User: The target is PTS mannose transporter subunit IIA from Exiguobacterium.

Target sequence: MEGTEELTLEQMAFMMILHSGNARSTIQEAIQTYKNGSYEAFEAQLATAREQLKEAHQTHFGQIQKEANGEKTDMSLLLLHAEDHLMSTQTMLDLTASLIEMMEQKIVNPNQEG

Starting antibody Fv, with heavy (HC) and light (LC) chains each numbered sequentially: VH: EVQLVESGGGLVQPGGSLRLSCAASGFTFNNLPMSWVRQAPGKGLEWVSVIIIESYIKYADSVKGRFTISRHNSKNTLYLQMNSLRAEDTAVYYCARVYQLRYVWGQGTTVTVSS VL: DIVMTQSPSFLSASVGDRVTITCRASQGNAILFAWYQQKPGKAPKLLIYAADKLQSGVPSRFSGSGSGTEFTLTISSLQPEDFATYYCQQDNISKPLTFGQGTKLEIK

Backbone model:
């Protein structure tokens, strides 16, 4: 269920955690899909993870706007966790995409040293 | 598949203590909320506690001060330490976690508090 | 706390009937909303998550709808195995995860 435009900072942090966690799960499933031999299905799952992360980033943007308007409330550990979770998941997605693309190219040349 | 298995339930006298465990298998979601929910015999479902991070924990008023939720991330295990147990704490206790925007539940473990 | 009120609390219906159960929340900021089916002696079984999404393995005769403060579960053609108690569930982070009081569905 999507929240309303009037989410509290606590709810925004939770939505960031949920959406980035959902994307993280999708990335991990995509890795298993690639291990089972389907690069095309892997790419489709990564596209899904990118859409899920867009939801987390949209919530994050709403948080940034609240802070710019002077709302500096601090549930800072929960909010810090939410930002950390979002950014680490983005890094996980980007790294997974790059590494699997590189591995796909090297499958043609299995004895190539790097 | 993600699977949650509760353990540690049993028969205990009023005033006693029990520690429930919930083991996750299949995959770990260390950064997602985990909850305990209970159902007394013949009654509806009652939320007990949630942990998101160690500094964000909430309890139902009926258990506050007596129950402690905790999580061991490297073991994929959730705990509920129940102290000063009362007859009204008799229930099946389920652990639950959010996965793909929905709650996944374990099979439950039964706690009976009686003389 | 957010109060979840289910309507009706008890329902008797015939096989083949269309059945609707309503859940109203005292506040409209639910982030996760779900419907569960529970048979005697069994753990709750997820039917609908995110208000309107059907859980894998659940028959298509089940559907959910709603947003804000009002949500519905619909069984389009009641089957004998649908005898059970149904619960709605919301999670709003700011208030405890809460459940409706349950709707007991009996087959005539």
């Amino acid at each position: 269920m999507e929240g309303t435009e009037e989410l509290t900072l606590e709810q925004m942090a939770f939505m960031m955690i949920l959406h980035s966690g959902n994307a993280r799960s999708t990335i991990q499933e995509a890795i298993q899909t690639y291990k089972n031999g389907s690069y095309e299905a892997f790419e489709a799952q990564l596209a899904t993870a990118r859409e899920q992360l867009k939801e987390a980033h949209q919530t994050h943007f709403g948080q940034i706007q609240k802070e710019a308007n002077g709302e500096k409330t601090d549930m800072s550990l929960l909010l810090l966790h939410a930002e950390d979770h979002l950014m680490s998941t983005q890094t996980m997605l980007d790294l997974t995409a790059s590494l699997i693309e590189m591995m796909e190219q090297k499958i043609v040349n299995p004895n190539q040293e790097g | 598949e993600v699977q949650l298995v509760e353990s540690g339930g049993g028969l205990v006298q009023p005033g006693g203590s029990l520690r429930l465990s919930c083991a996750a298998s299949g995959f770990t979601f260390n950064n997602l909320p985990m909850s305990w929910v209970r159902q007394a015999p013949g009654k509806g479902l009652e939320w007990v506690s949630v942990i998101i991070i160690e500094s964000y924990i909430k309890y139902a008023d009926s258990v506050k001060g007596r129950f402690t939720i905790s999580r061991h991330n490297s073991k994929n295990t959730l705990y509920l330490q129940m102290n000063s147990l009362r007859a009204e704490d008799t229930a099946v206790y389920y652990c639950a976690r959010v996965y793909q925007l929905r709650y996944v539940w374990g099979q439950g473990t039964t706690v009976t508090v009686s003389s | 706390d957010i109060v979840m009120t289910q309507s009706p609390s008890f329902l008797s219906a015939s096989v083949g009937d269309r059945v609707t159960i309503t859940c109203r929340a005292s506040q409209g900021n639910a982030i996760l909303f779900a419907w569960y089916q529970q048979k005697p002696g069994k753990a709750p079984k997820l039917l609908i998550y995110a208000a309107d999404k059907l859980q894998s393995g659940v028959p298509s005769r089940f559907s959910g709808s709603g947003s804000g403060t009002e949500f519905t579960l619909t069984i389009s053609s009641l089957q004998p195995e649908d005898f059970a108690t149904y619960y709605c569930q919301q999670d709003n982070i700011s208030k405890p995860l809460t459940f409706g009081q349950g709707t007991k569905l009996e087959i005539k």

Reply: All structures and binding effects here are computed predictions, untested by experiment.

User: What happens with glutamine in place of HC Leu32 and serine in place of LC Ala50? The leucine grazes target Ile17 and Gly21; the alanine makes no lasting contact.

Reply: This mutant ranks about level with the start, and neither mutation is kept. HC Gln32 hydrogen-bonds to the backbone of target Ile17, while LC Ser50 stays unengaged. The bond may only repay the cost of taking a polar group out of water.

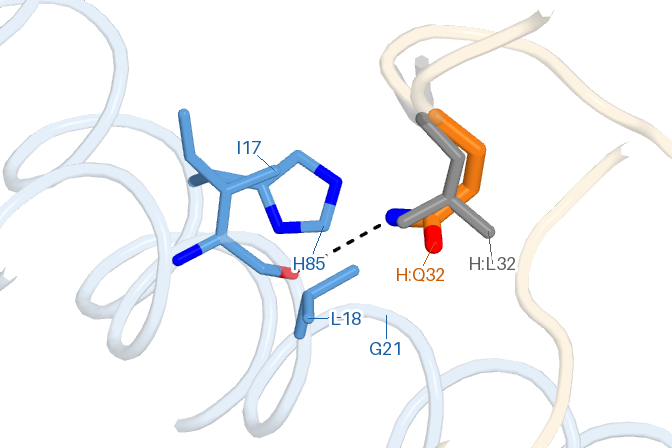
Glutamine (orange) in place of HC Leu32 (gray), with target Ile17, Leu18, Gly21 and His85 in blue. Each close-up shows one of several predicted models, with close polar atoms joined by dashes; some don't hold up in repeat predictions, and the text doesn't count them.

User: And leucine in place of LC Ile93, which rests against target Gln11 and Phe14?

Reply: There is no predicted change, so isoleucine stays. The leucine keeps target Phe14 and trades Gln11 for Met15. Either greasy side chain seems able to cover this patch.

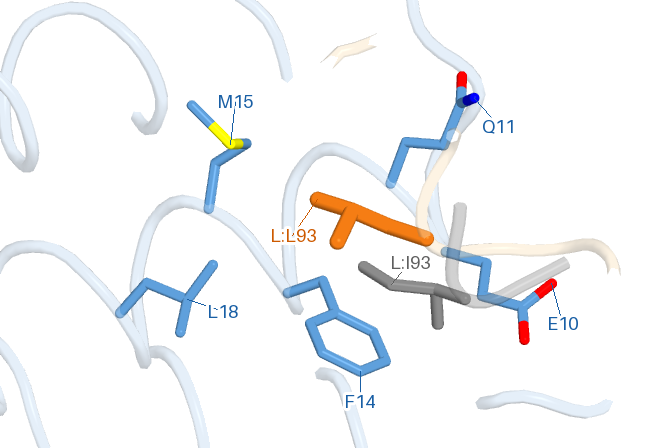
Leucine in place of LC Ile93, near target Gln11, Phe14 and Met15.

User: What about proline in place of HC Ser55, with glutamate in place of HC Tyr99? The serine brushes target Leu77, the tyrosine target Ser25 and Glu29.

Reply: The ranking holds steady, and the starting design remains. The proline has no stable contact and the glutamate just reaches target Asn22, so marginal contacts are probably all that is at stake.

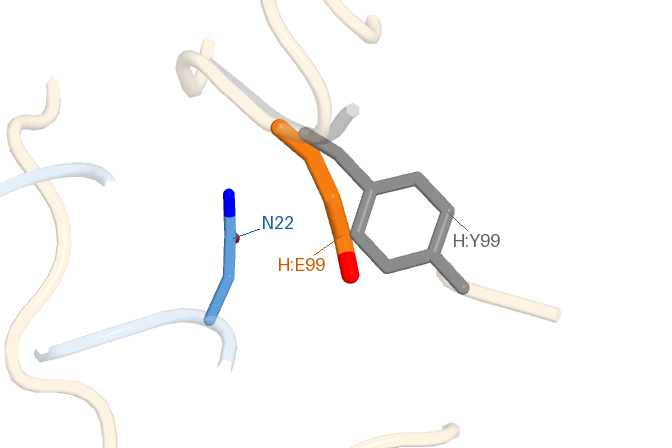
Glutamate in place of HC Tyr99, near target Asn22, with the old binder overlaid on the new pose.

User: HC Val98, in CDR-H3, sits against target Leu18. How does isoleucine do in its place?

Reply: It ranks much the same and is not adopted. Isoleucine reaches target Phe14 as well as Leu18, suggesting room for an extra carbon but little reward for it.

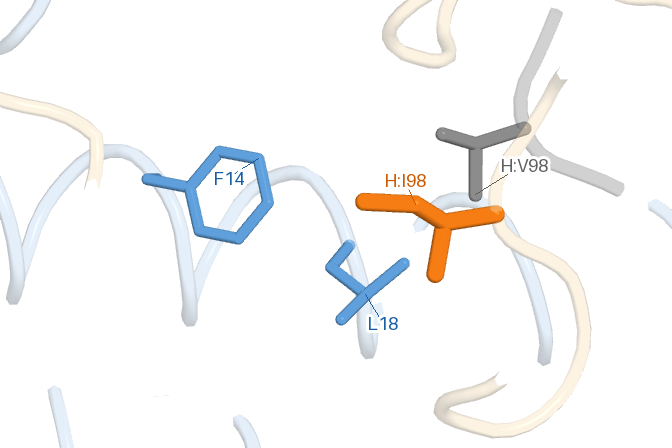
Isoleucine in place of HC Val98, beside target Phe14 and Leu18.

User: Take tyrosine in place of HC Asn31 and arginine in place of HC Gln100. The asparagine lies against target His81 and His85, hydrogen-bonding to the latter; the glutamine skims target Asn22, Ser25 and Glu29.

Reply: The modelled interface is no better or worse, so both are dropped. The tyrosine retains only packing against target His85, and the arginine grazes target Asn22, Thr48 and Gln52. Neither longer side chain appears to find a strong new partner.

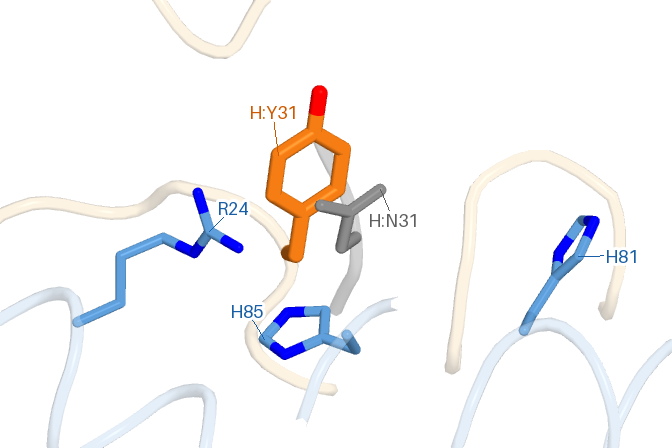
Tyrosine in place of HC Asn31, near target Arg24, His81 and His85.

User: Suppose aspartate goes in place of that same HC Asn31, and glutamine in place of LC Ser94, which hydrogen-bonds to target Glu10?

Reply: That brings a predicted gain, making this the best design so far. HC Asp31 lies against target His81, while LC Gln94 lightly touches target Thr8, Glu10 and Gln11. Both old hydrogen bonds go, but HC Leu101 gains contact with target His19, and LC Asp91 with target Phe14. A negative charge may suit the vicinity of target Arg24, though neither mutation can be credited alone.

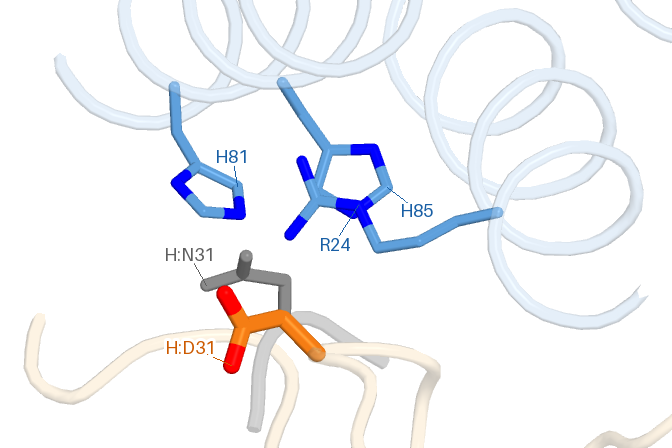
Aspartate in place of HC Asn31, near target Arg24, His81 and His85.

User: Building on that, what does glutamate do in place of HC Ile52, a CDR-H2 residue nestled against target Phe14 and Leu78?

Reply: The modelled interface deteriorates sharply, and isoleucine stays. The glutamate touches target Ile17 and hydrogen-bonds to His81, but loses both original partners, and neighboring HC Ile53 lets go of target Leu78. Burying a charge among hydrophobic residues likely costs far more than one hydrogen bond returns.

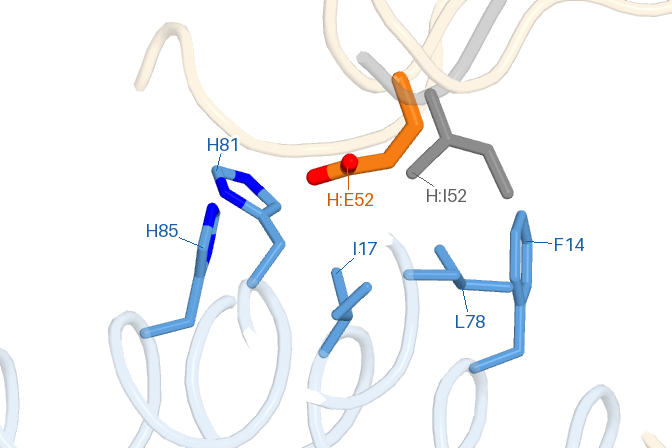
Glutamate in place of HC Ile52, among target Phe14, Ile17, Leu78 and His81.

User: In the best design so far, HC Tyr99 hydrogen-bonds to target Glu29. What if glycine takes its place?

Reply: The mutant ranks worse and is set aside. Glycine only skims target Leu18 and Asn22, while HC Pro33 and LC Leu32 both lose target Leu18. Since glutamate was tolerated here earlier in a double mutant, the cause may be a loosened CDR-H3 rather than the missing ring.

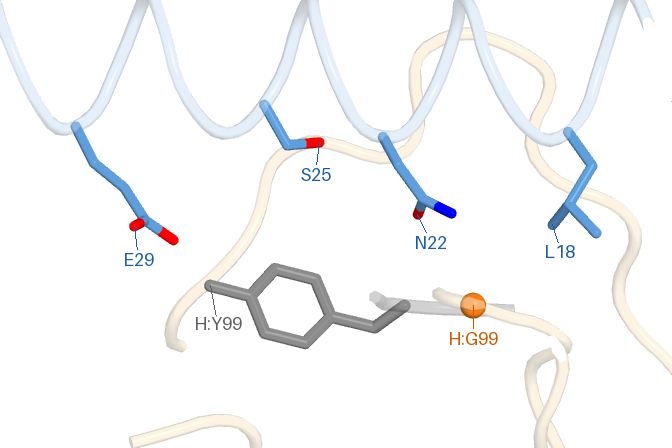
Glycine in place of HC Tyr99, with target Leu18, Asn22, Ser25 and Glu29.

User: How about asparagine in place of that HC Tyr99, plus arginine in place of HC Phe29, which just reaches target Gln28?

Reply: The prediction is essentially unchanged, and neither carries forward. The asparagine brushes target Ser25 and the arginine target Arg24. Unless the mutations offset each other, the bond to target Glu29 looks dispensable, which fits flexibility being the trouble with glycine.

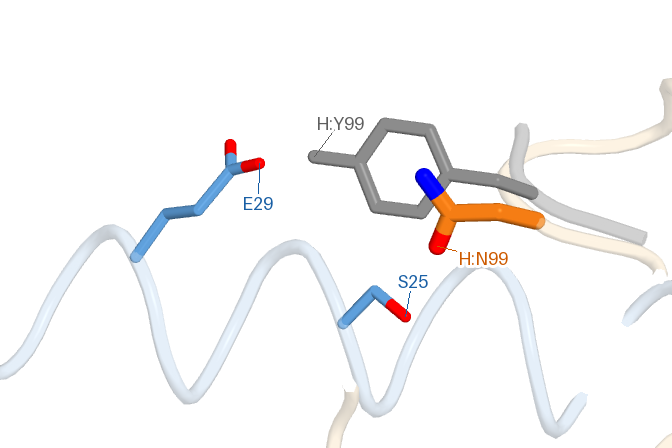
Asparagine in place of HC Tyr99, near target Ser25 and Glu29.

User: And serine in place of HC Asn30, which has no consistent target contact?

Reply: It ranks alongside the best design so far, without replacing it. Serine is equally unengaged, so this swap of small polar residues probably matters little.

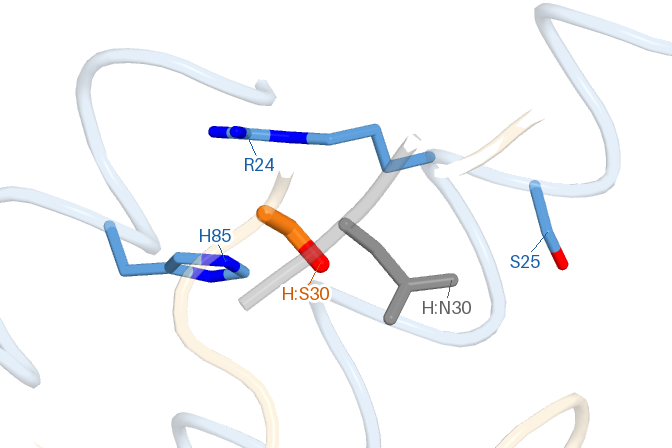
Serine in place of HC Asn30, with target Arg24, Ser25 and His85.

User: What about asparagine back in place of HC Asp31, with phenylalanine in place of LC Asn29? The aspartate rests on target His81; LC Asn29 grazes target Glu5 and Gln11.

Reply: The pair gives a predicted loss and is discarded. HC Asn31 still meets target His81, adding a hydrogen bond through its backbone, while the phenylalanine hardly reaches target Gln11. Losing the charge could be responsible, but so could placing a greasy ring in polar surroundings.

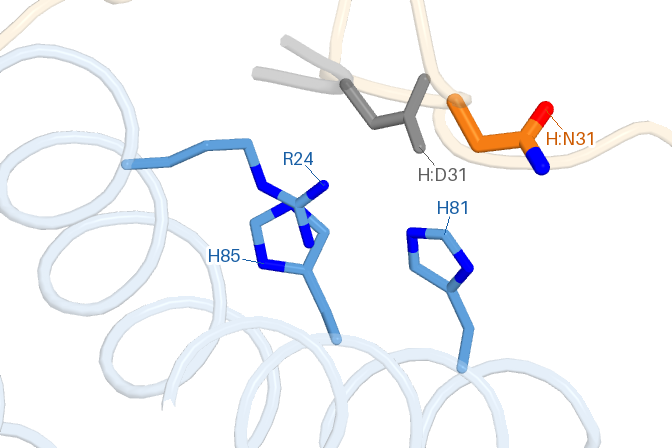
Asparagine in place of HC Asp31, near target Arg24, His81 and His85.

User: HC Leu101 fits against target Leu18, His19 and Asn22. How does arginine fare in its place?

Reply: The modelled interface deteriorates, so leucine is retained. Arginine leaves all three partners for target Met15, and HC Asp31 and Pro33 lose contacts too. A long, charged side chain seems a poor substitute for compact hydrophobic packing here.

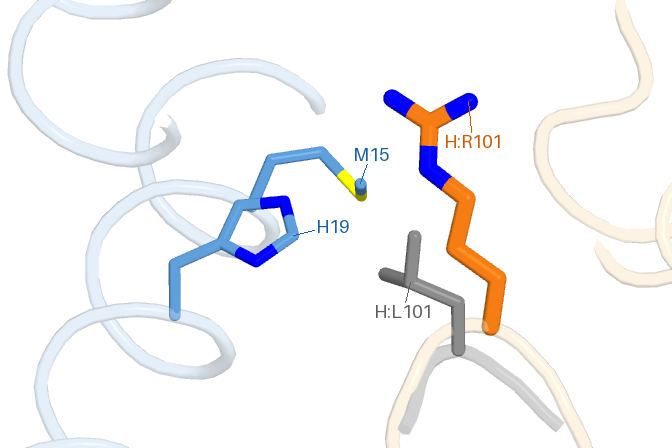
Arginine in place of HC Leu101, near target Met15 and His19, with the old binder overlaid on the new pose.

User: What does lysine do in place of LC Gln27, which makes no regular contact with the target?

Reply: Neither gain nor loss is predicted, and glutamine stays. The lysine just touches target Gly3 and forms no salt bridge with nearby Glu5, probably remaining mostly in solvent.

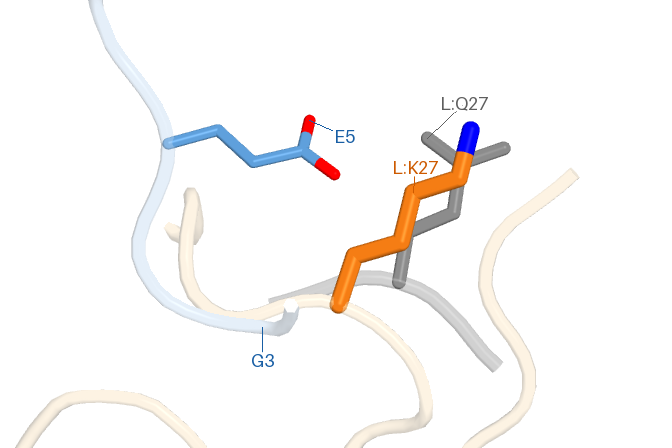
Lysine in place of LC Gln27, near target Gly3 and Glu5.

User: Consider valine in place of HC Asp31 and isoleucine in place of LC Asp91. These aspartates contact target His81 and Phe14, respectively.

Reply: This mutant ranks worse and is not kept. The valine shifts to target Arg24 and His85, the isoleucine stays on target Phe14, and HC Ile52 loses target Leu78. Both mutants that remove HC Asp31 fall back, hinting that its charge helps, but each carries a second mutation.

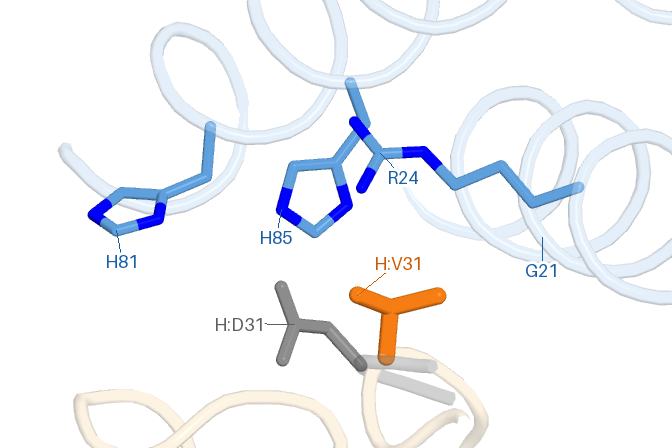
Valine in place of HC Asp31, near target Arg24, His81 and His85.

User: And threonine in place of HC Met34, a CDR-H1 residue with no persistent target contact?

Reply: The modelled interface improves, giving a new best design so far. Threonine also stays clear of the target, but HC Phe29 now settles against target Arg24, and HC Pro33 moves from target Leu18 to Ile17. Direct contacts cannot explain the gain; the smaller side chain may reshape the loop from beneath.

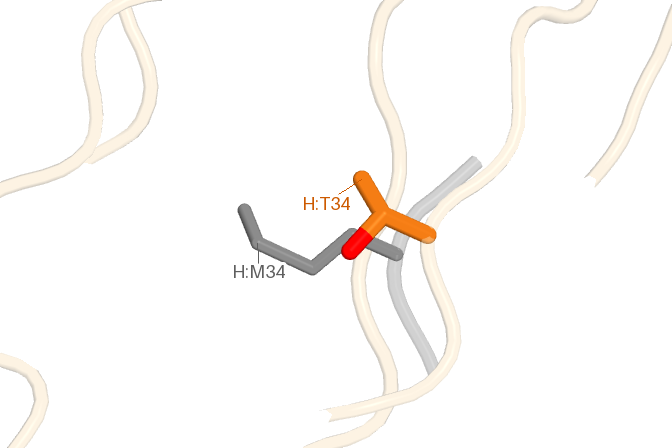
Threonine in place of HC Met34, with no target residue near enough to show.

User: HC Phe29 now lies against target Arg24 and Met92. What happens with aspartate in its place?

Reply: It ranks better and becomes the best design so far. The aspartate gives up target Met92 but forms a salt bridge with Arg24 and a hydrogen bond with His85. HC Leu32 also closes on target Ile17, and HC Pro33 returns to target Leu18. Complementary charge is the likely reason, consistent with the earlier arginine mutant bringing no gain.

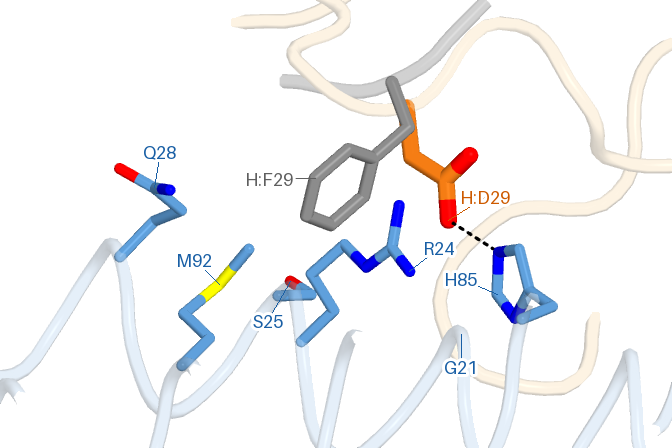
Aspartate in place of HC Phe29, near target Arg24, His85 and Met92.

User: What about aspartate in place of LC Asn92, whose backbone hydrogen-bonds to target Gln11?

Reply: The ranking hardly moves, so asparagine stays. The aspartate loses that bond and only brushes target Gln11 and Phe14. LC Asn29 gains a hydrogen bond to the backbone of target Glu5, which may compensate.

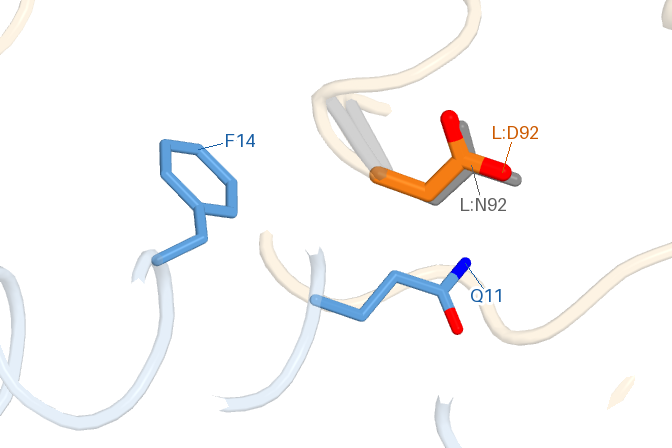
Aspartate in place of LC Asn92, near target Gln11 and Phe14.

User: Which design is best overall?

Reply: The one carrying HC Asp29, Asp31 and Thr34 with LC Gln94. It ranks far better than the start, and its interface is confidently predicted.

Its sequence: VH: EVQLVESGGGLVQPGGSLRLSCAASGFTDNDLPTSWVRQAPGKGLEWVSVIIIESYIKYADSVKGRFTISRHNSKNTLYLQMNSLRAEDTAVYYCARVYQLRYVWGQGTTVTVSS VL: DIVMTQSPSFLSASVGDRVTITCRASQGNAILFAWYQQKPGKAPKLLIYAADKLQSGVPSRFSGSGSGTEFTLTISSLQPEDFATYYCQQDNIQKPLTFGQGTKLEIK

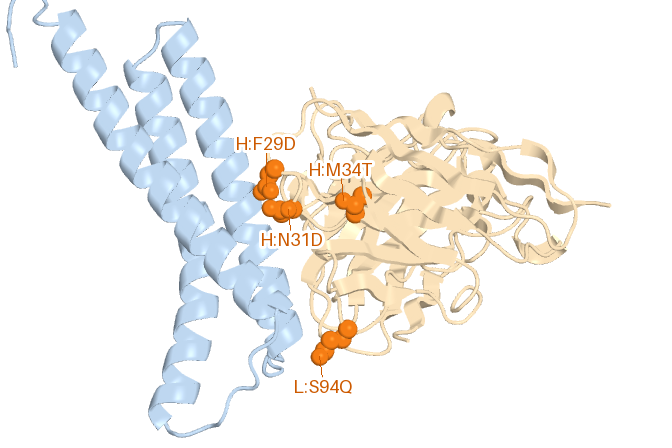
The final complex, with the target pale blue, the binder pale orange and side chains that differ from the start as orange spheres.

User: What does this target want from a binder?

Reply: The predictions favor a hydrophobic center with matched polar groups around it. Target Phe14, Leu18, Leu77 and Leu78 are covered by nonpolar side chains at HC 33, 52, 53, 98 and 101 and LC 31, 32 and 93. HC Ile52 and Leu101 look especially worth keeping, while HC 98 and LC 93 accept similar aliphatic residues.

Around target Arg24, His81 and His85, the models favor negative charge, clearly at HC 29 and tentatively at HC 31, with threonine preferred over methionine behind the loop at HC 34. Elsewhere on the rim, HC Tyr56 and Lys58 pair with target Glu10, HC Gln100 with target Ser25 and Glu29, and LC Gln94 with target Gln11, though none is tested alone.

The predictions argue against glycine at HC 99, arginine at HC 101 and, above all, glutamate at HC 52, where a new hydrogen bond does not make up for lost hydrophobic packing.